A minibinder against a porin family protein

A phenylalanine on one of the target's strands lies in the midst of this binding site, with a tyrosine and a glutamate close by. The target is a porin family protein from Gammaproteobacteria, possibly just one domain of it, and the binder is a 68-residue minibinder with two helices. All structures and binding effects described here are computed, and none is measured.

Target sequence: MNRLTVALMTALCSSTLFAAEKPYVGIDYQMGTYTQNNTDVNPEAFRLRAGTEINSYLGVEAQAGFGTASDTLSITGGTVDIKVDSFYSIFIRPQLNISNAIDVFALLGGTYIDVSSTSSIASNNNSGFTHTASYGAGIDFNIKNGVRIGADFVQYMDDYNAVSLGIRIPVH

Starting binder: DLKAFLEASLELMEDRYEFMKRRLEAAERELARRPDDERLRRRVENDRFGVEAMKAFIELYKRTIAQL

Here is the predicted structure of the unmutated complex.
């Protein structure tokens, strides 16, 4: 085994030793905007997060969201209720510490999301998962002992984006 | 300013919580008029989950900022 091979294996092992340096979970309130035909509706959801920092400037995060309230669009002859049923996302999460208490971050990844519509006049209700690229950005405040409170904006799909407010708690 | 952000966020969530309770009450009245309507039952279940989740979330948020 030559020195280059040993160096590559050592680097990979070192990278894996740092892969889960600061694991965390989070819970968030999500205020969504779904746009159809230049008309916005605002379904609501709660979001769970699990992730870890790989190093001081990069992390990975998984999200799961579950809709609560629908919002209603008016259509010819009736209404349509729009609800986020659920979504599941995976992001890479680059971050910058801009002070002792404040981090800013970006989210780049993809989402599987189910937005359902329920019509008052049509017999067919529409739902189903769509996969899509997603991106976002946000700010975290470091409270104490690794706990963060923050807000982010995520464009989960072309027609759906959300602002989320929440809490991130370290897992020991 | 962190304090201003936290106070504004909490006020927004408290106002939203009160709205969610009113929305649940309206949905419950509609369901009482049509108790076998699956669409209305699901709406009430979703709205109730939202009210309970928001209540728990606000309590956790308040406890978290009290650590400051």
């Amino acid at each position: 085994m030559n020195r280059l091979t040993v160096a590559l294996m050592t680097a990979l092992c070192s990278s894996t030793l740092f892969a889960a340096e600061k694991p965390y979970v989070g819970i968030d309130y999500q205020m969504g905007t779904y746009t159809q035909n230049n008309t916005d509706v605002n379904p609501e959801a709660f979001r769970l997060r699990a992730g870890t920092e790989i190093n001081s400037y990069l992390g990975v995060e998984a999200q799961a969201g579950f809709g609560t309230a629908s919002d209603t669009l008016s259509i010819t002859g009736g209404t349509v209720d729009i609800k986020v049923d659920s979504f599941y996302s995976i992001f890479i999460r680059p971050q910058l510490n801009i002070s002792n208490a404040i981090d800013v971050f970006a989210l780049l990844g993809g989402t599987y999301i189910d937005v359902s519509s329920t019509s008052s006049i049509a017999s067919n209700n529409n739902s189903g998962f769509t996969h899509t690229a997603s991106y976002g950005a946000g700010i975290d405040f470091n409270i104490k002992n690794g706990v963060r409170i923050g807000a982010d904006f995520v464009q989960y799909m072309d027609d759906y984006n959300a602002v989320s407010l929440g809490i991130r708690i370290p897992v020991h | 300013d962190l304090k201003a952000f936290l106070e504004a966020s909490l006020e927004l969530m408290e106002d939203r919580y009160e709205f969610m309770k009113r929305r649940l009450e309206a949905a419950e009245r509609e369901l009482a008029r049509r108790p076998d309507d699956e669409r209305l039952r699901r709406r009430v279940e979703n709205d109730r989950f939202g009210v309970e989740a928001m209540k728990a979330f606000i309590e956790l948020y308040k406890r978290t900022i009290a650590q400051l």

That phenylalanine is the target's F46, and its neighbours are Y29 and E44. Each trial makes one mutation in the baseline, the best binder so far, and is compared with it.

What does N46->D do in the binder's second helix?

Result: The mutant is predicted to bind more tightly. N46 rests against the target's K83, and aspartate keeps that contact while adding a salt bridge. A negative charge on a side chain of nearly the same shape probably suits the lysine better. D46 joins the baseline.

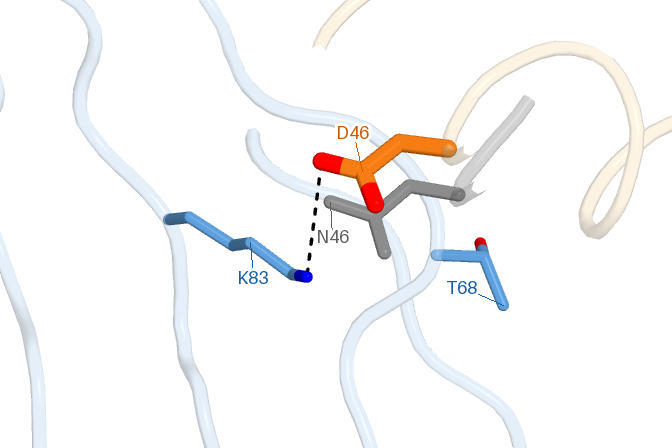
N46->D beside the target's T68 and K83, with the old side chain gray, the new one orange and target residues blue. The close-ups each come from a single predicted structure, whose polar contacts are dashed; the text follows the consensus of the predictions, so the two can differ.

How does A53->P fare, midway along the second helix?

Result: Predicted binding is weaker. Proline touches the target's F46 just as alanine does, while the binder's R16 gains contact with the target's Y29 and its R39 leaves the target's S120. The likelier cause is the backbone, since proline cannot donate a helical hydrogen bond and tends to bend a helix.

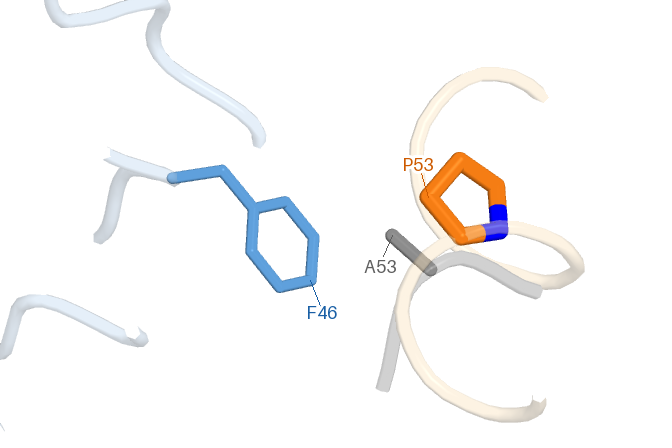
A53->P with the target's F46.

What happens with F57->K, one turn further on?

Result: The binder is predicted to bind far more weakly, and no reliable pose emerges. F57 lies across the target's I27, D28, Y29, F46 and G166. A flexible, charged lysine is probably a poor substitute for a flat ring on this largely nonpolar surface.

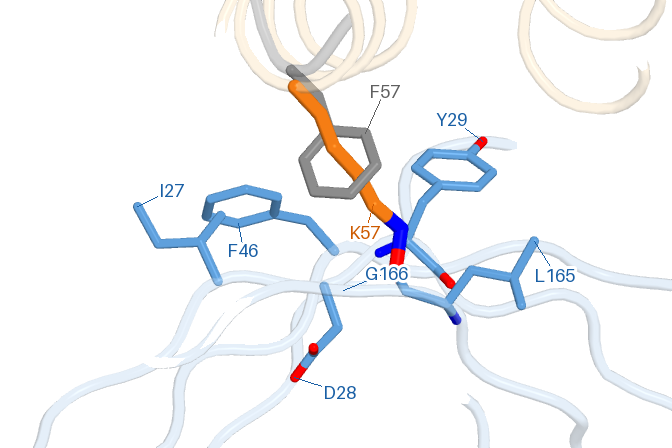
F57->K with the target's I27, D28, Y29, F46, L165 and G166.

What comes of G50->H in the second helix?

Result: Predicted binding is about the same. Glycine only grazes the target's F46 and T68, whereas histidine hydrogen-bonds to the backbone of its G67. The binder's R16 gains contact with Y29, but its R39 loses the target's T79, D81 and S120, so gains and losses may cancel. The mutation is not kept.

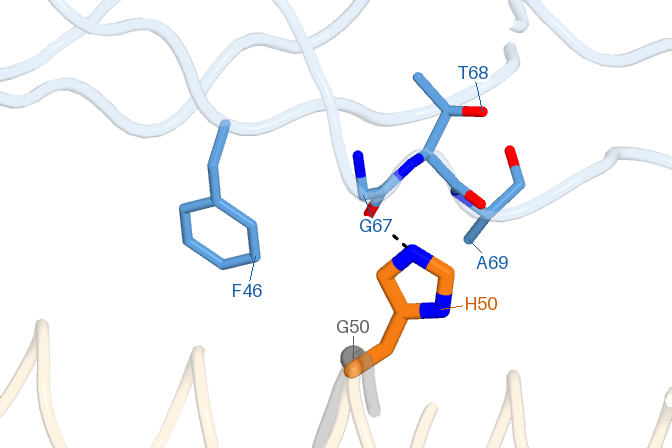
G50->H with the target's F46, G67, T68 and A69.

And A53->G, back in the middle of that helix?

Result: The model predicts little change in binding. Glycine hardly reaches the target's F46, and the binder's M54 and F57 lose that ring too. In exchange, the binder's F49 meets F46, and its M13 and Y61 meet the target's L165. Neighbours seem able to make up for the missing methyl group, but A53 stays.

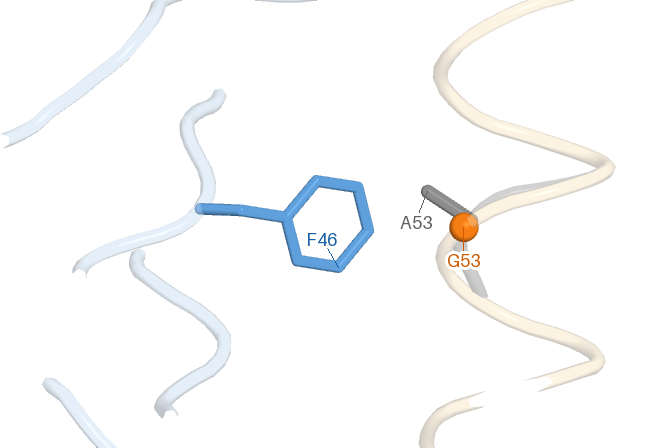
A53->G with the target's F46.

What is the effect of M54->N, next door?

Result: Much weaker binding is predicted. Methionine lies against the target's Y29 and F46, while asparagine reaches only Y29, and new contacts elsewhere do not compensate. Since M54 also loses F46 in the previous trial at no apparent cost, the trouble may be the short polar amide placed beside aromatic rings.

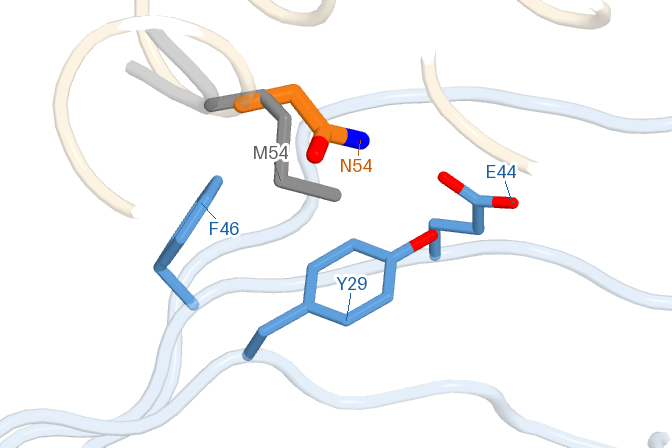
M54->N with the target's Y29, E44 and F46.

Where does D47->Y, also in the second helix, lead?

Result: The mutant is predicted to bind about as tightly as the baseline. Aspartate only brushes the target's T68 and A69, and tyrosine settles on A69. The binder's R16 also gains a hydrogen bond to the target's Y29, and its R39 touches S119. These additions appear to be worth little, and D47 remains.

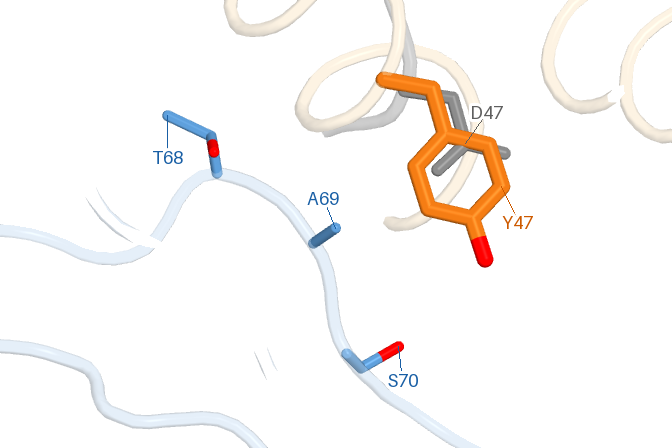
D47->Y with the target's T68, A69 and S70.

How does the binder respond to F57->H?

Result: Its predicted affinity holds roughly level. Histidine keeps the contacts with the target's I27, D28 and F46, gives up Y29 and G166, and hydrogen-bonds to the backbone of I27 and L165. Set beside lysine, this suggests that the position needs a flat ring and accepts some polarity if the ring finds partners. The baseline keeps F57.

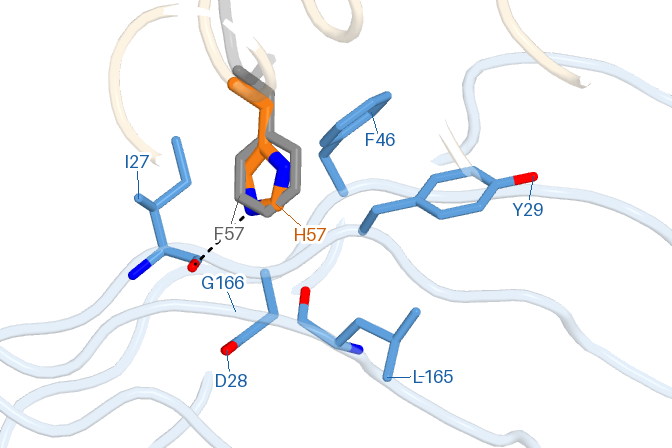
F57->H with the target's I27, D28, Y29, F46, L165 and G166.

What does F5->L do near the start of the first helix?

Result: Tighter binding is predicted. Phenylalanine touches the target's F141 and A151, and leucine keeps only F141. Further along the helix, however, the binder's M13 now lies against the target's Y29 and L165, and its R16 hydrogen-bonds to Y29. The smaller side chain may let the whole helix sit more snugly. The baseline now carries L5 as well as D46.

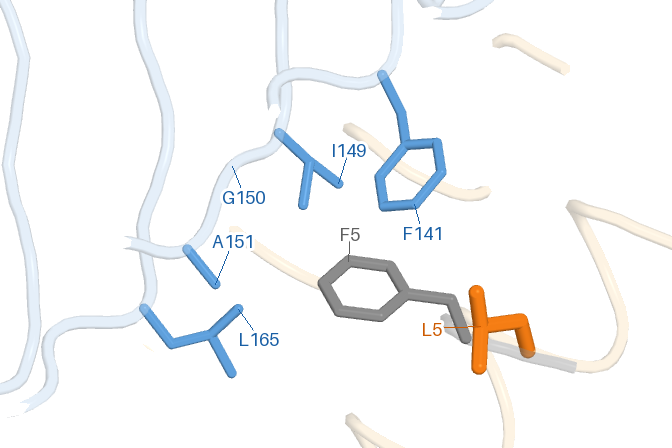
F5->L with the target's F141, I149, G150, A151 and L165.

What follows from Y61->V, late in the second helix?

Result: This variant is predicted to bind much more weakly, and its placement on the target is uncertain. Y61 covers the target's I149, L165 and I167. Valine is nonpolar but probably too short to span that patch, and its branched shape is less suited to a helix.

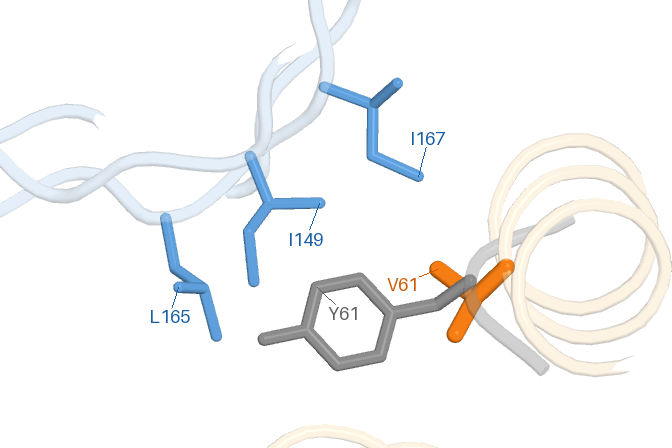
Y61->V with the target's I149, L165 and I167.

How does R23->Y play out in the first helix?

Result: Predicted binding falls sharply, with no dependable pose to inspect. R23 forms a salt bridge with the target's E44. Tyrosine is uncharged and cannot replace that pairing, which is a plausible cause.

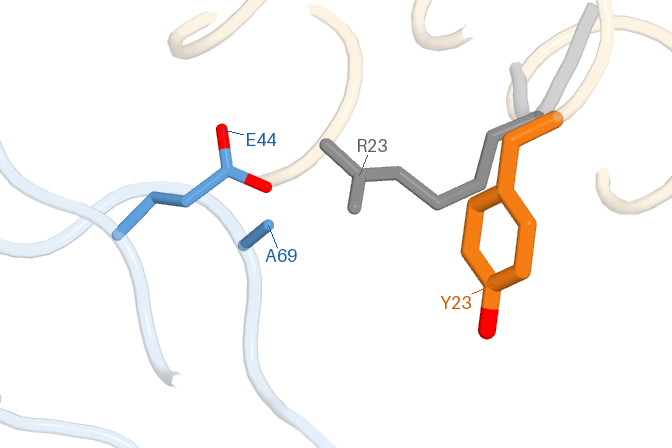
R23->Y with the target's E44 and A69, the variant laid onto the earlier design's pose.

What about D1->S, at the binder's N-terminus?

Result: Binding is predicted to be essentially unchanged. Neither aspartate nor serine makes lasting contact with the target, so the charge here probably matters little. D1 is retained.

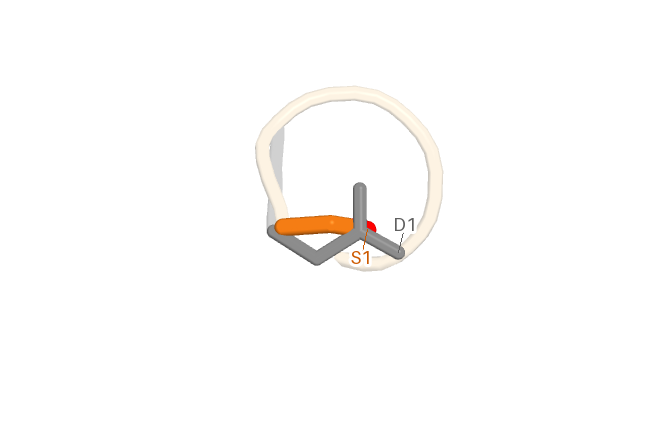
D1->S, with no target residue close enough to be drawn.

What does R43->K do in the second helix?

Result: The computed binding stays about level. Arginine forms a salt bridge with the target's D81, while lysine only skims its S70, and the binder's R39 loses a hydrogen bond to the target's T79. R39 still pairs with D81, which may make the second bridge dispensable. The baseline keeps R43.

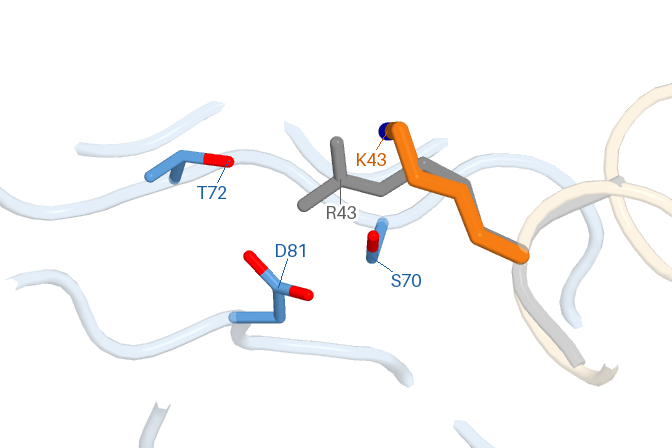
R43->K with the target's S70, T72 and D81.

How does L6->S fare in the first helix?

Result: The mutant is predicted to bind more weakly. Leucine sits against the target's I149, which serine scarcely reaches. The binder's R16 gains the target's M31, but its M13, Y61 and T64 lose Y29, L165 and I149 respectively. A small polar side chain seems to loosen the nonpolar packing of both helices.

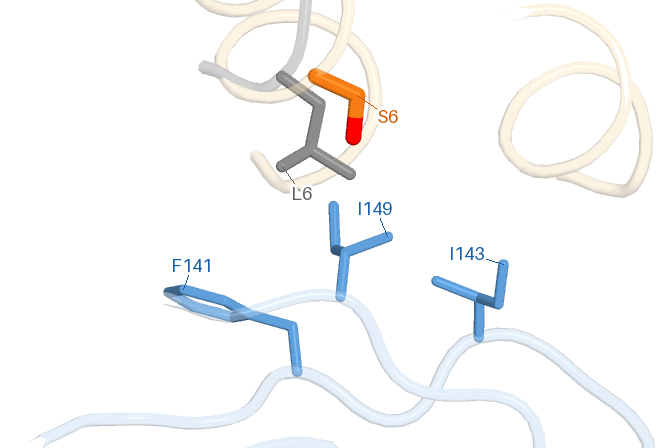
L6->S with the target's F141, I143 and I149.

What happens with L60->M in the second helix?

Result: No appreciable change in binding is predicted. Leucine touches the target's I167, and methionine touches its I27 instead. One nonpolar contact replaces another, apparently at equal value, and L60 stays.

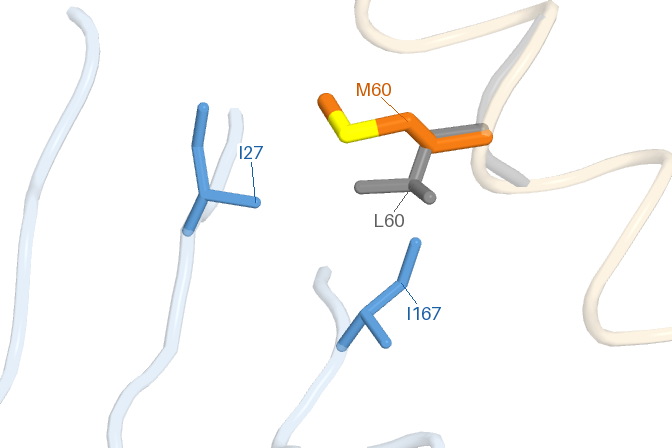
L60->M with the target's I27 and I167.

What comes of R23->N?

Result: The binder is predicted to bind far more weakly. Asparagine loses the salt bridge to the target's E44 and finds no stable partner. The binder's M13 and R43 also part from the target's Y29 and D81, although its Q67 gains K144. Together with tyrosine, this points to a need for arginine's reach and positive charge.

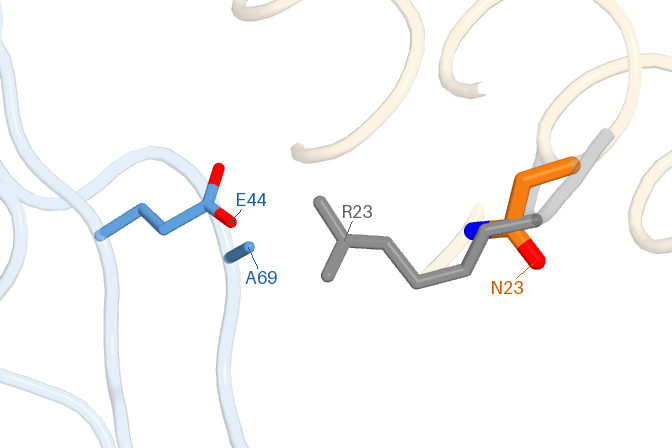
R23->N with the target's E44 and A69.

And what of Y61->W?

Result: A large loss of affinity is predicted. Tryptophan keeps tyrosine's contacts with the target's I149, L165 and I167 and adds G166. The binder's D46 and Q67 gain the target's T68 and K144, while its M13 loses Y29. These contacts do not readily explain so large a drop. Tryptophan may be too bulky where valine is too small.

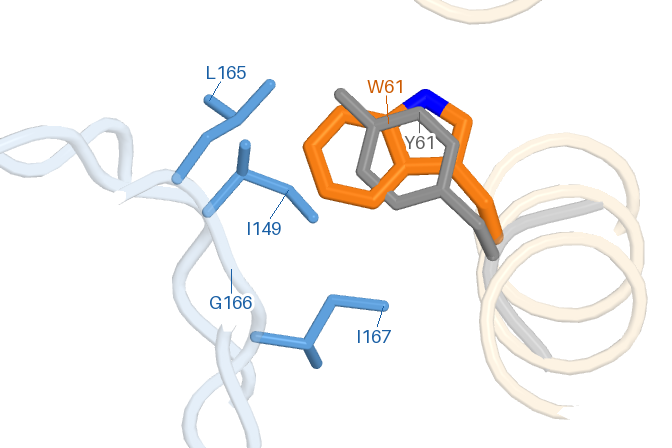
Y61->W with the target's I149, L165, G166 and I167, the old binder laid onto the new pose.

What does R16->Y do midway along the first helix?

Result: Predicted binding is much weaker, and the binder adopts a different pose. Arginine hydrogen-bonds to the target's Y29 and forms a salt bridge with its E44. Tyrosine instead lies against the target's F66 and hydrogen-bonds to the backbone of D85. Losing the charge pair may remove an anchor for the original arrangement.

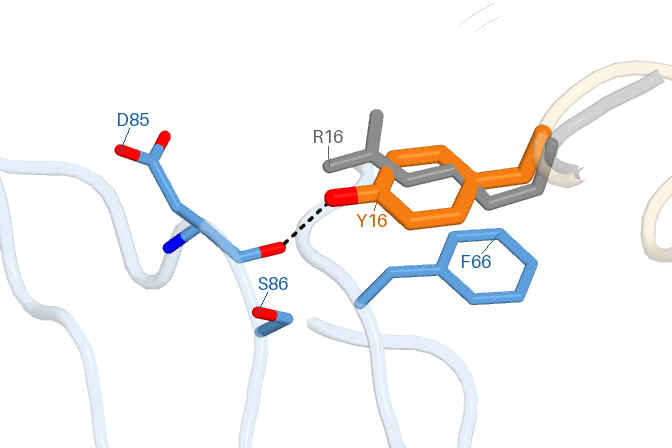
R16->Y with the target's F66, D85 and S86, the old binder laid onto the new pose.

The best design overall carries N46->D and F5->L. It is predicted to bind far more tightly than the starting binder, and its interface is modelled with confidence.

Final binder: DLKALLEASLELMEDRYEFMKRRLEAAERELARRPDDERLRRRVEDDRFGVEAMKAFIELYKRTIAQL

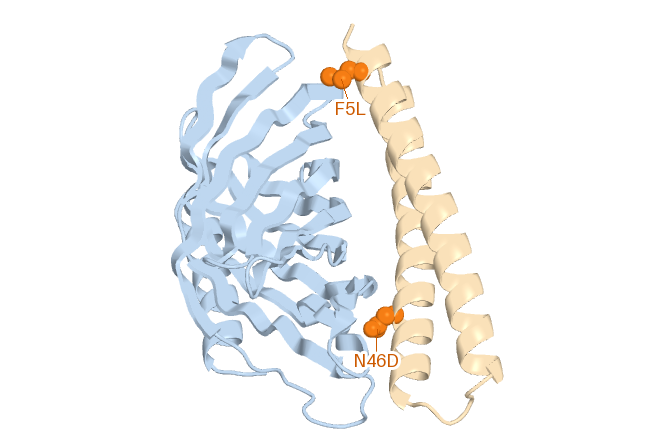
The whole final complex, with the target pale blue, the binder pale orange and the side chains that differ from the start as orange spheres.

What does this target want from a binder? The predictions favor nonpolar packing across the strands, supported by well-placed charges. The binder's R16 and R23 both pair with the target's E44, and every uncharged replacement tried is predicted to bind far more weakly. Aspartate at binder position 46 suits the target's K83. Near the target's D81, the bridge from either R39 or R43 appears dispensable while the other remains.

For the packing, the predictions favor methionine at binder position 54 against the target's Y29 and F46, a flat ring such as phenylalanine or histidine at 57, and tyrosine at 61 over the target's I149, L165 and I167. Leucines at binder positions 5 and 6 suit the target's F141 and I149, and the smaller residue at 5 comes with M13 settling onto Y29. Binder positions 1, 47, 50 and 60 tolerate the substitutions tried. The predictions argue against proline at 53, lysine at 57, short polar side chains at 6 and 54, and either valine or tryptophan at 61.